# Fitting a helical minibinder to a lipocalin-like domain

The surface this binder covers combines strands rich in aromatic side chains, their adjoining loops and a short, charged helical stretch. It belongs to a lipocalin-like domain-containing protein from Bacteroidaceae. Every structure here is a computer model, and every binding outcome is predicted from those models rather than measured.

Target sequence: MKLFTYTLILLYFYIFSSCKGDSSNSAPFDGVFVTESGIKFELKEDSTTLILFDDTLNYEGVWSIHHTNESEYANIEFAGKPDYYYLKDKKIYRSKREMESDWMGTKIQYLN

Starting binder, 77 residues in four helices: SRLERYERQLDELIAALRAEHPAVYERWRRGMAEGDVERFKQLEAAFEAQATPEELEAFKAFMIRFFDLNIRIRALQ

The predicted pose of the binder on its target:
């Protein structure tokens, strides 16, 4: 009885796990991406960043995940401001207002 | 210096927008000053309804370069 019950629970969880996340095209935020302007970002799993502006000019910082009612976004710190960039839906914005309005986002492309 | 070069490029970028696309320049200024999300959306909708394809492309190109120069300048300071 208990073994059959656990099997059903595991199958139920497996089925839901298989069907779920694919409905969202939200990429994980960690990784390496480049913007249309050629700035390269590395967001590491330890919540640190490396931002490469050109061959010799870079910045080391931090990033964090934030949630709204129906979505999530990342803030990327620069120059001591923890919310300098807003990363959402493969675009980077310079303000919460621009992100929430989907206005003037710079497209990004993750590198594999 | 690299900082002075980027600062000059930013000034030239803004001046060119103002001279070549004054309506786009004014929309950019209003958007930069707007602090309310609903009013920002209204400005966005009005710009999209009135702007030519040339003006929309000019605005996008300007904004990409504007942010790029700004962060490069900040990184050098």

Each round changes the template, meaning the best design so far, and is compared with it.

## Round 1: M32Q

Problem: The starting binder has no reliable modelled placement, so M32 in helix 2 has no assignable contacts. What does glutamine do here?

Solution: Predicted binding is weaker, and M32 stays. The placement remains uncertain, leaving no contacts to explain why.

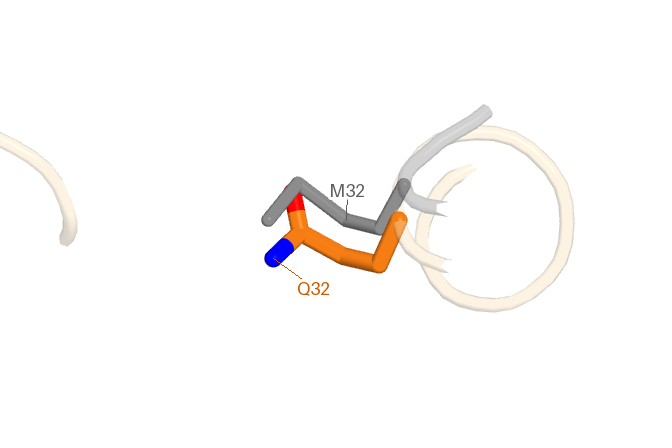
M32Q, old binder overlaid on the new pose, with the old side chain gray and the new orange; target residues, blue elsewhere, are too distant to draw. These views use one predicted model apiece and draw its polar contacts as dashes; the text follows the consensus of the predictions, so the two can differ.

## Round 2: R74I

Problem: R74 in helix 4 likewise has no defined partners. Does trading its charge for isoleucine matter?

Solution: Predicted affinity is about the same. The binder still has no settled position, and R74 remains.

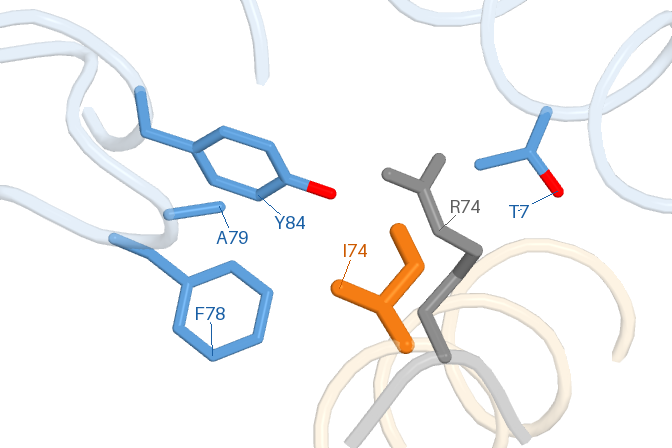
R74I near target F78, A79 and Y84, old binder overlaid on the new pose.

## Round 3: M63R

Problem: M63, also in helix 4, has no established contacts either. How does arginine fare?

Solution: Predicted binding is far stronger, and M63R enters the template. The binder now docks convincingly, with R63 lying against target M104 and hydrogen bonding to the backbone of target G105. Arginine probably supplies methionine-like packing plus a polar tip that anchors the helix.

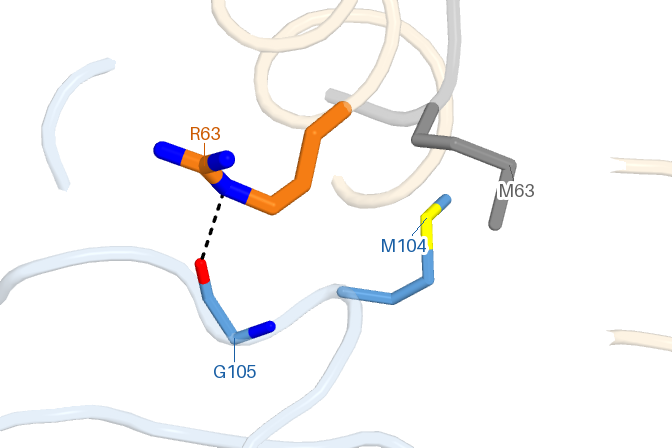
M63R with target M104 and G105.

## Round 4: K60Y

Problem: K60 in helix 4 only grazes target E36. What happens with tyrosine?

Solution: Predicted affinity hardly moves, so K60 stays. Y60 finds no lasting partner, and binder F59 loses target W103. Position 60 seems peripheral.

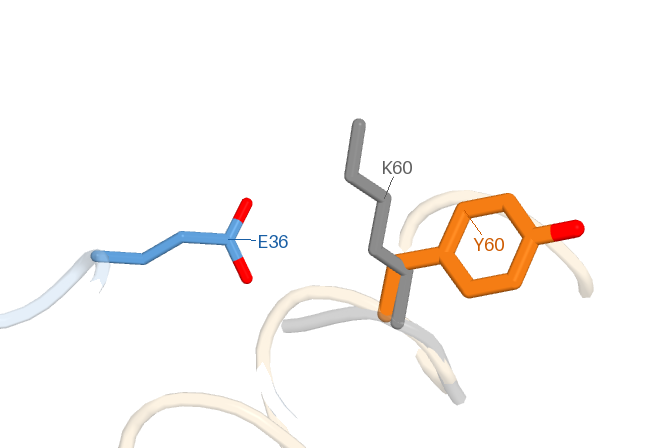
K60Y with target E36.

## Round 5: R2L, F67Q and R72M

Problem: R2 in helix 1 brushes target D54 and L57. In helix 4, F67 nestles among target Y85, I92, Y93, R94 and T106, while R72 rests on target I39 and F53. What if they become leucine, glutamine and methionine?

Solution: Predicted binding is far weaker, and the template stands. No dependable docking remains. Putting polar glutamine in a largely hydrophobic site is a plausible cause, but the three effects cannot be separated.

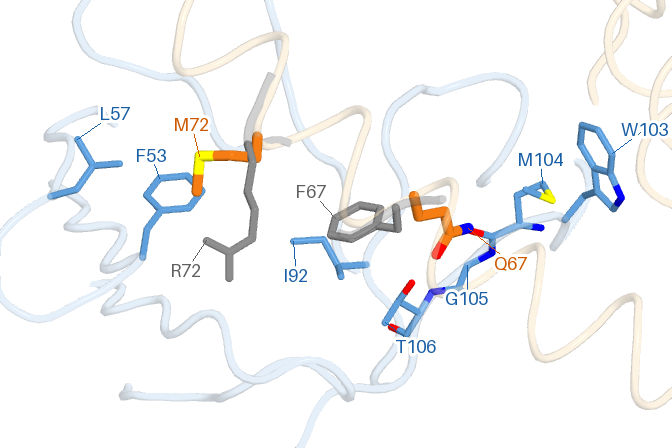
F67Q and R72M overlaid on the earlier pose, near target F53, L57, I92 and T106.

## Round 6: R63E, R72A and A75G

Problem: Along helix 4, R63 engages target M104 and G105, and R72 meets target I39 and F53. A75 touches target F53 and Y59, its backbone hydrogen bonding to the latter. How do glutamate, alanine and glycine compare?

Solution: The combination is expected to hurt badly and is dropped. The binder loses its defined placement. Charge reversal, reduced packing and glycine's tendency to loosen helices could each contribute.

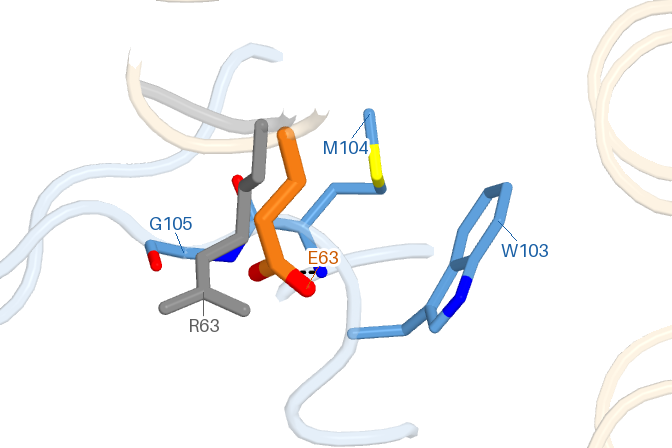
R63E with target W103, M104 and G105.

## Round 7: I71P

Problem: I71 sits against target F41, F53, F78 and Y85. What does proline do within helix 4?

Solution: Predicted affinity is essentially level, and the template keeps I71. P71 retains target F53 and F78 as the binder shifts. Binder W28 and M32 leave target W103, while binder F47 reaches it and binder K41 meets target R97. These exchanges may roughly cancel.

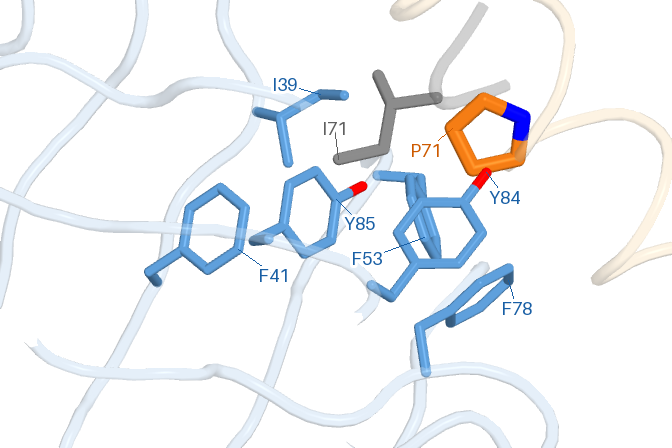
I71P with target F41, F53, F78 and Y85.

## Round 8: R27V, F67L and R74V

Problem: R27 in helix 2 skims target W103, and F67 fills the site around target I92. R74 touches target Y85 and hydrogen bonds to the backbone of target R94, close to that residue's like charge. What follows from valine, leucine and valine?

Solution: Predicted affinity is much lower, so none is kept. In a shifted pose, V27 has no stable contact, L67 retains only target R94, and V74 meets target F78. Binder W28 and M32 lose target W103. Leucine may underfill the phenylalanine site, though that change is not isolated.

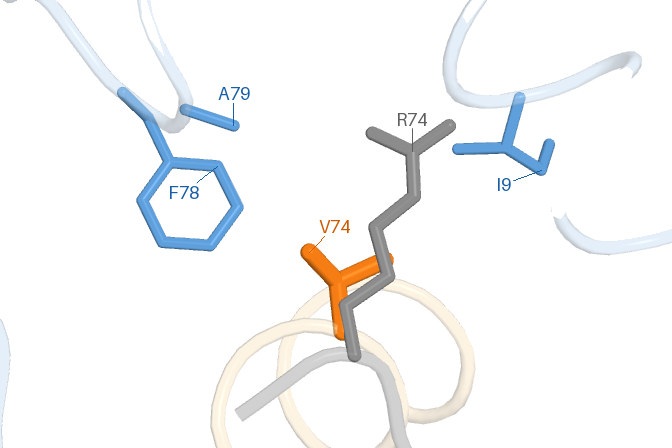
R74V near target I9, F78 and A79, old binder overlaid on the new pose.

## Round 9: R72V

Problem: R72 stretches from helix 4 across target I39 and F53. How does a short, branched valine compare?

Solution: Predicted affinity decreases, and R72 stays. V72 reaches only target F53. Binder D68 picks up target I39, but binder F67 loses target Y85. Arginine's reach, and its greater comfort in a helix, may both matter.

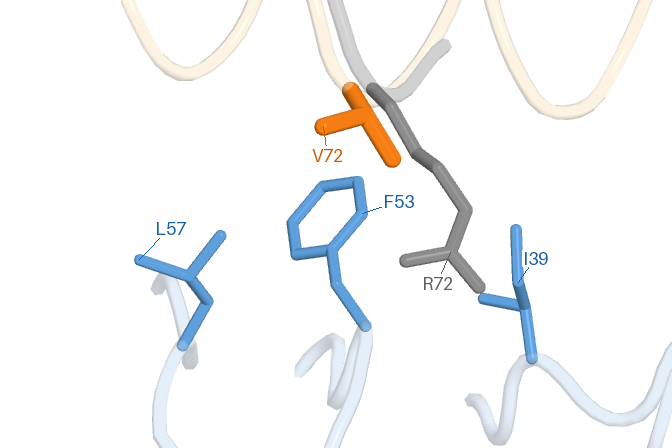
R72V with target I39, F53 and L57.

## Round 10: G31W

Problem: G31 in helix 2 hydrogen bonds through its backbone to target R97. What does adding a bulky tryptophan do?

Solution: Predicted binding is about as strong as before, leaving the template unchanged. W31 keeps the bond and leans on target R97, E98 and W103. However, binder M32 loses target W103 and binder F40 loses target S101, perhaps offsetting the gain.

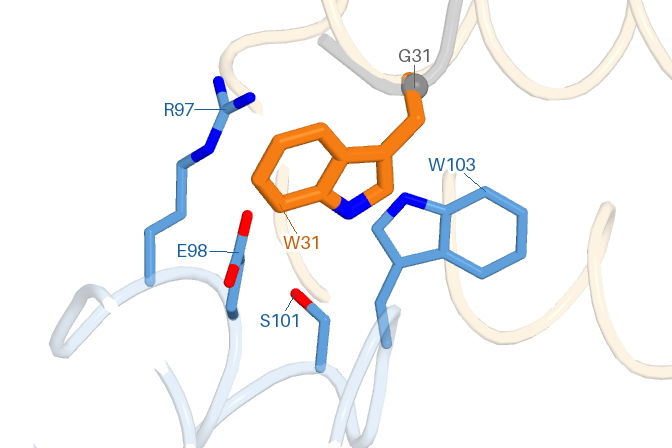
G31W with target R97, E98, S101 and W103.

## Round 11: F59V

Problem: F59 in helix 4 lies against target W103 and M104. What if it shrinks to valine?

Solution: There is little change in predicted affinity, and F59 remains. V59 makes no persistent contact, suggesting that the ring is dispensable, possibly because binder W28 covers the same target pair.

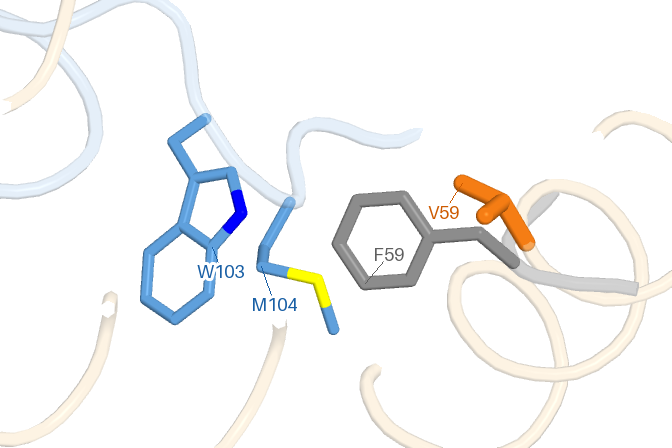
F59V with target W103 and M104.

## Round 12: D68I

Problem: D68 in helix 4 touches and hydrogen bonds to target loop residue S37. How does isoleucine fare?

Solution: Predicted affinity decreases sharply, so D68 stays. The model can no longer place the binder reliably. A branched hydrocarbon may suit this polar loop poorly, so the cost need not come from the hydrogen bond alone.

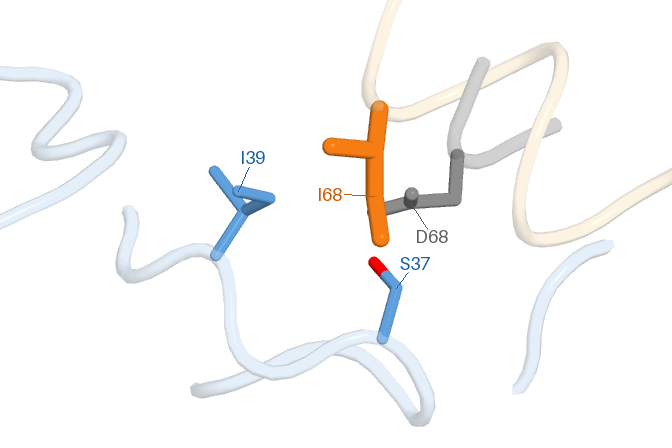
D68I with target S37 and I39.

## Round 13: E34Y

Problem: E34, in the loop after helix 2, makes a backbone hydrogen bond to target R97. Does tyrosine make a difference?

Solution: The change is expected neither to help nor to hurt appreciably, and is left out. Y34 only brushes target R97, while binder R74 gains a backbone hydrogen bond to target K81, which may compensate.

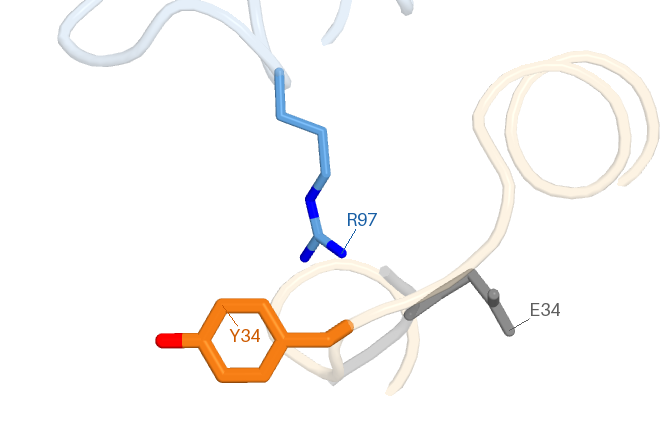
E34Y with target R97.

## Round 14: F40I

Problem: F40 in helix 3 presses against target R97, S101 and W103. What happens with the smaller isoleucine?

Solution: Predicted affinity is much higher, and F40I joins the template. I40 touches the same residues, so its own contacts do not explain the gain. Elsewhere, binder D68 reaches target I39, binder N70 hydrogen bonds to target R94, and binder F62 leaves target M104. Less bulk may let the helices seat better.

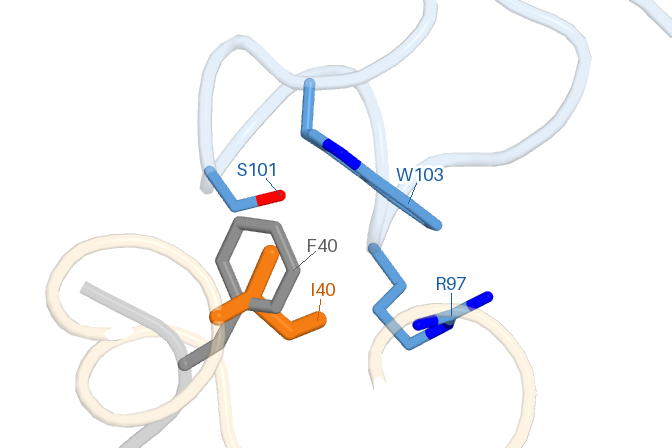
F40I with target R97, S101 and W103.

## Round 15: N70T, I71P and A75L

Problem: In helix 4, N70 touches and hydrogen bonds to target R94. I71 contacts target I39, F41, F53 and Y85, and A75 meets target F53. What do threonine, proline and leucine do together?

Solution: Predicted binding is stronger, and all three are carried forward. T70 keeps the bond, P71 sits on target F53, F78 and Y84, and L75 reaches target L57, Y59 and F78. Binder R72 gains target L57, though binder D68 loses its hydrogen bond to target S37. Leucine plausibly covers this hydrophobic patch better than alanine. Proline alone is neutral on an earlier template, but no single change can take the credit here.

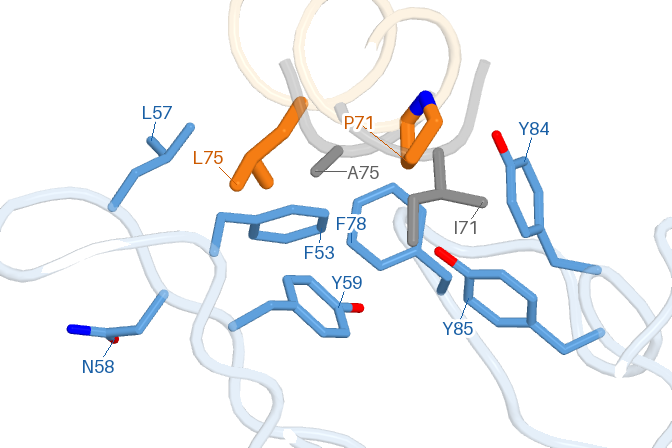
I71P and A75L with target F53, L57, Y59, F78 and Y84.

## Round 16: F66M

Problem: F66 in helix 4 makes only glancing contact with target M104. How does flexible methionine compare?

Solution: Predicted affinity stays much the same, and F66 remains. M66 has no regular partner, suggesting a minor role for this position. Some binder contacts with target R94 and R97 also lapse, at no evident cost.

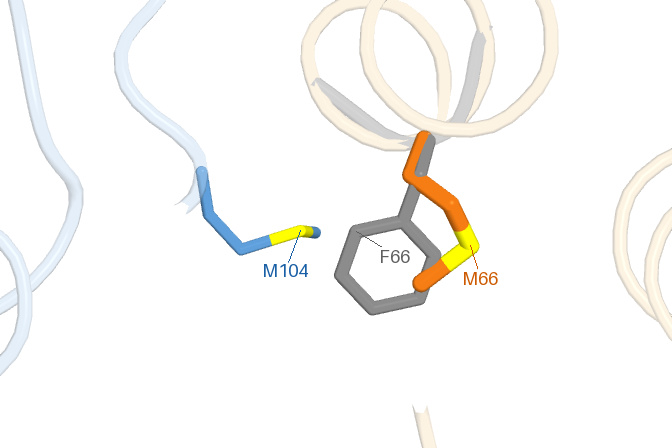
F66M with target M104.

## Round 17: L75I

Problem: L75, near the end of helix 4, covers target L57, Y59 and F78. Does isoleucine's different branching matter?

Solution: Predicted binding is comparable, so L75 stays. I75 covers the same residues, although binder F67, T70 and P71 each give up some contact. The patch appears to accept either shape.

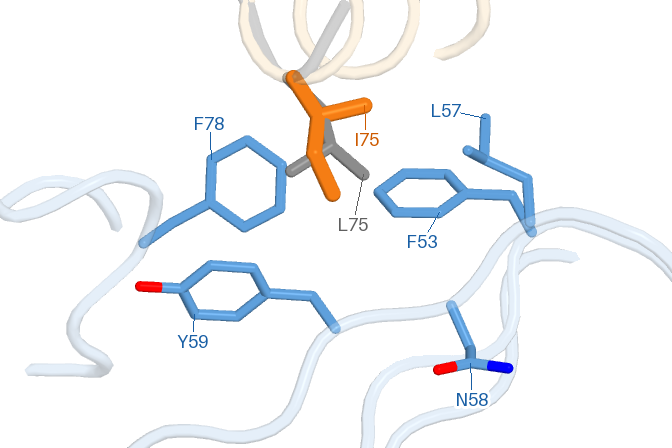
L75I with target L57, Y59 and F78.

## The resulting design

The best design carries F40I, M63R, N70T, I71P and A75L, and its predicted binding is far stronger than the starting binder's, with a confidently modelled interface.

Final sequence: SRLERYERQLDELIAALRAEHPAVYERWRRGMAEGDVERIKQLEAAFEAQATPEELEAFKAFRIRFFDLTPRIRLLQ

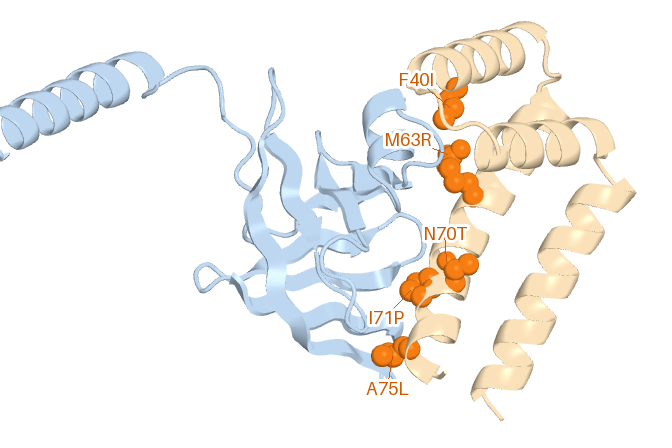
The final complex, target pale blue and binder pale orange, with side chains that differ from the start as orange spheres.

## What this target wants

The predictions favor an interface carried mainly by binder helix 4. Arginine at 63 reaches the backbone of target G105, and a long arginine at 72 spans target F53 and L57 while forming a salt bridge with target D54. Phenylalanine at 67 fills the site around target Y85 and I92, although its replacements are only tested alongside other changes. Nonpolar residues suit the neighboring aromatic patch: proline or isoleucine at binder position 71, and leucine or isoleucine at 75.

Binder helices 2 and 3 cover target R97, S101 and W103, where the models prefer isoleucine to phenylalanine at binder position 40. Extra aromatic bulk at binder positions 31, 34 or 60 brings no predicted benefit. The predictions argue against isoleucine in place of binder D68 and valine in place of R72 and, less directly, against removing the ring at 67 or reversing the charge at 63.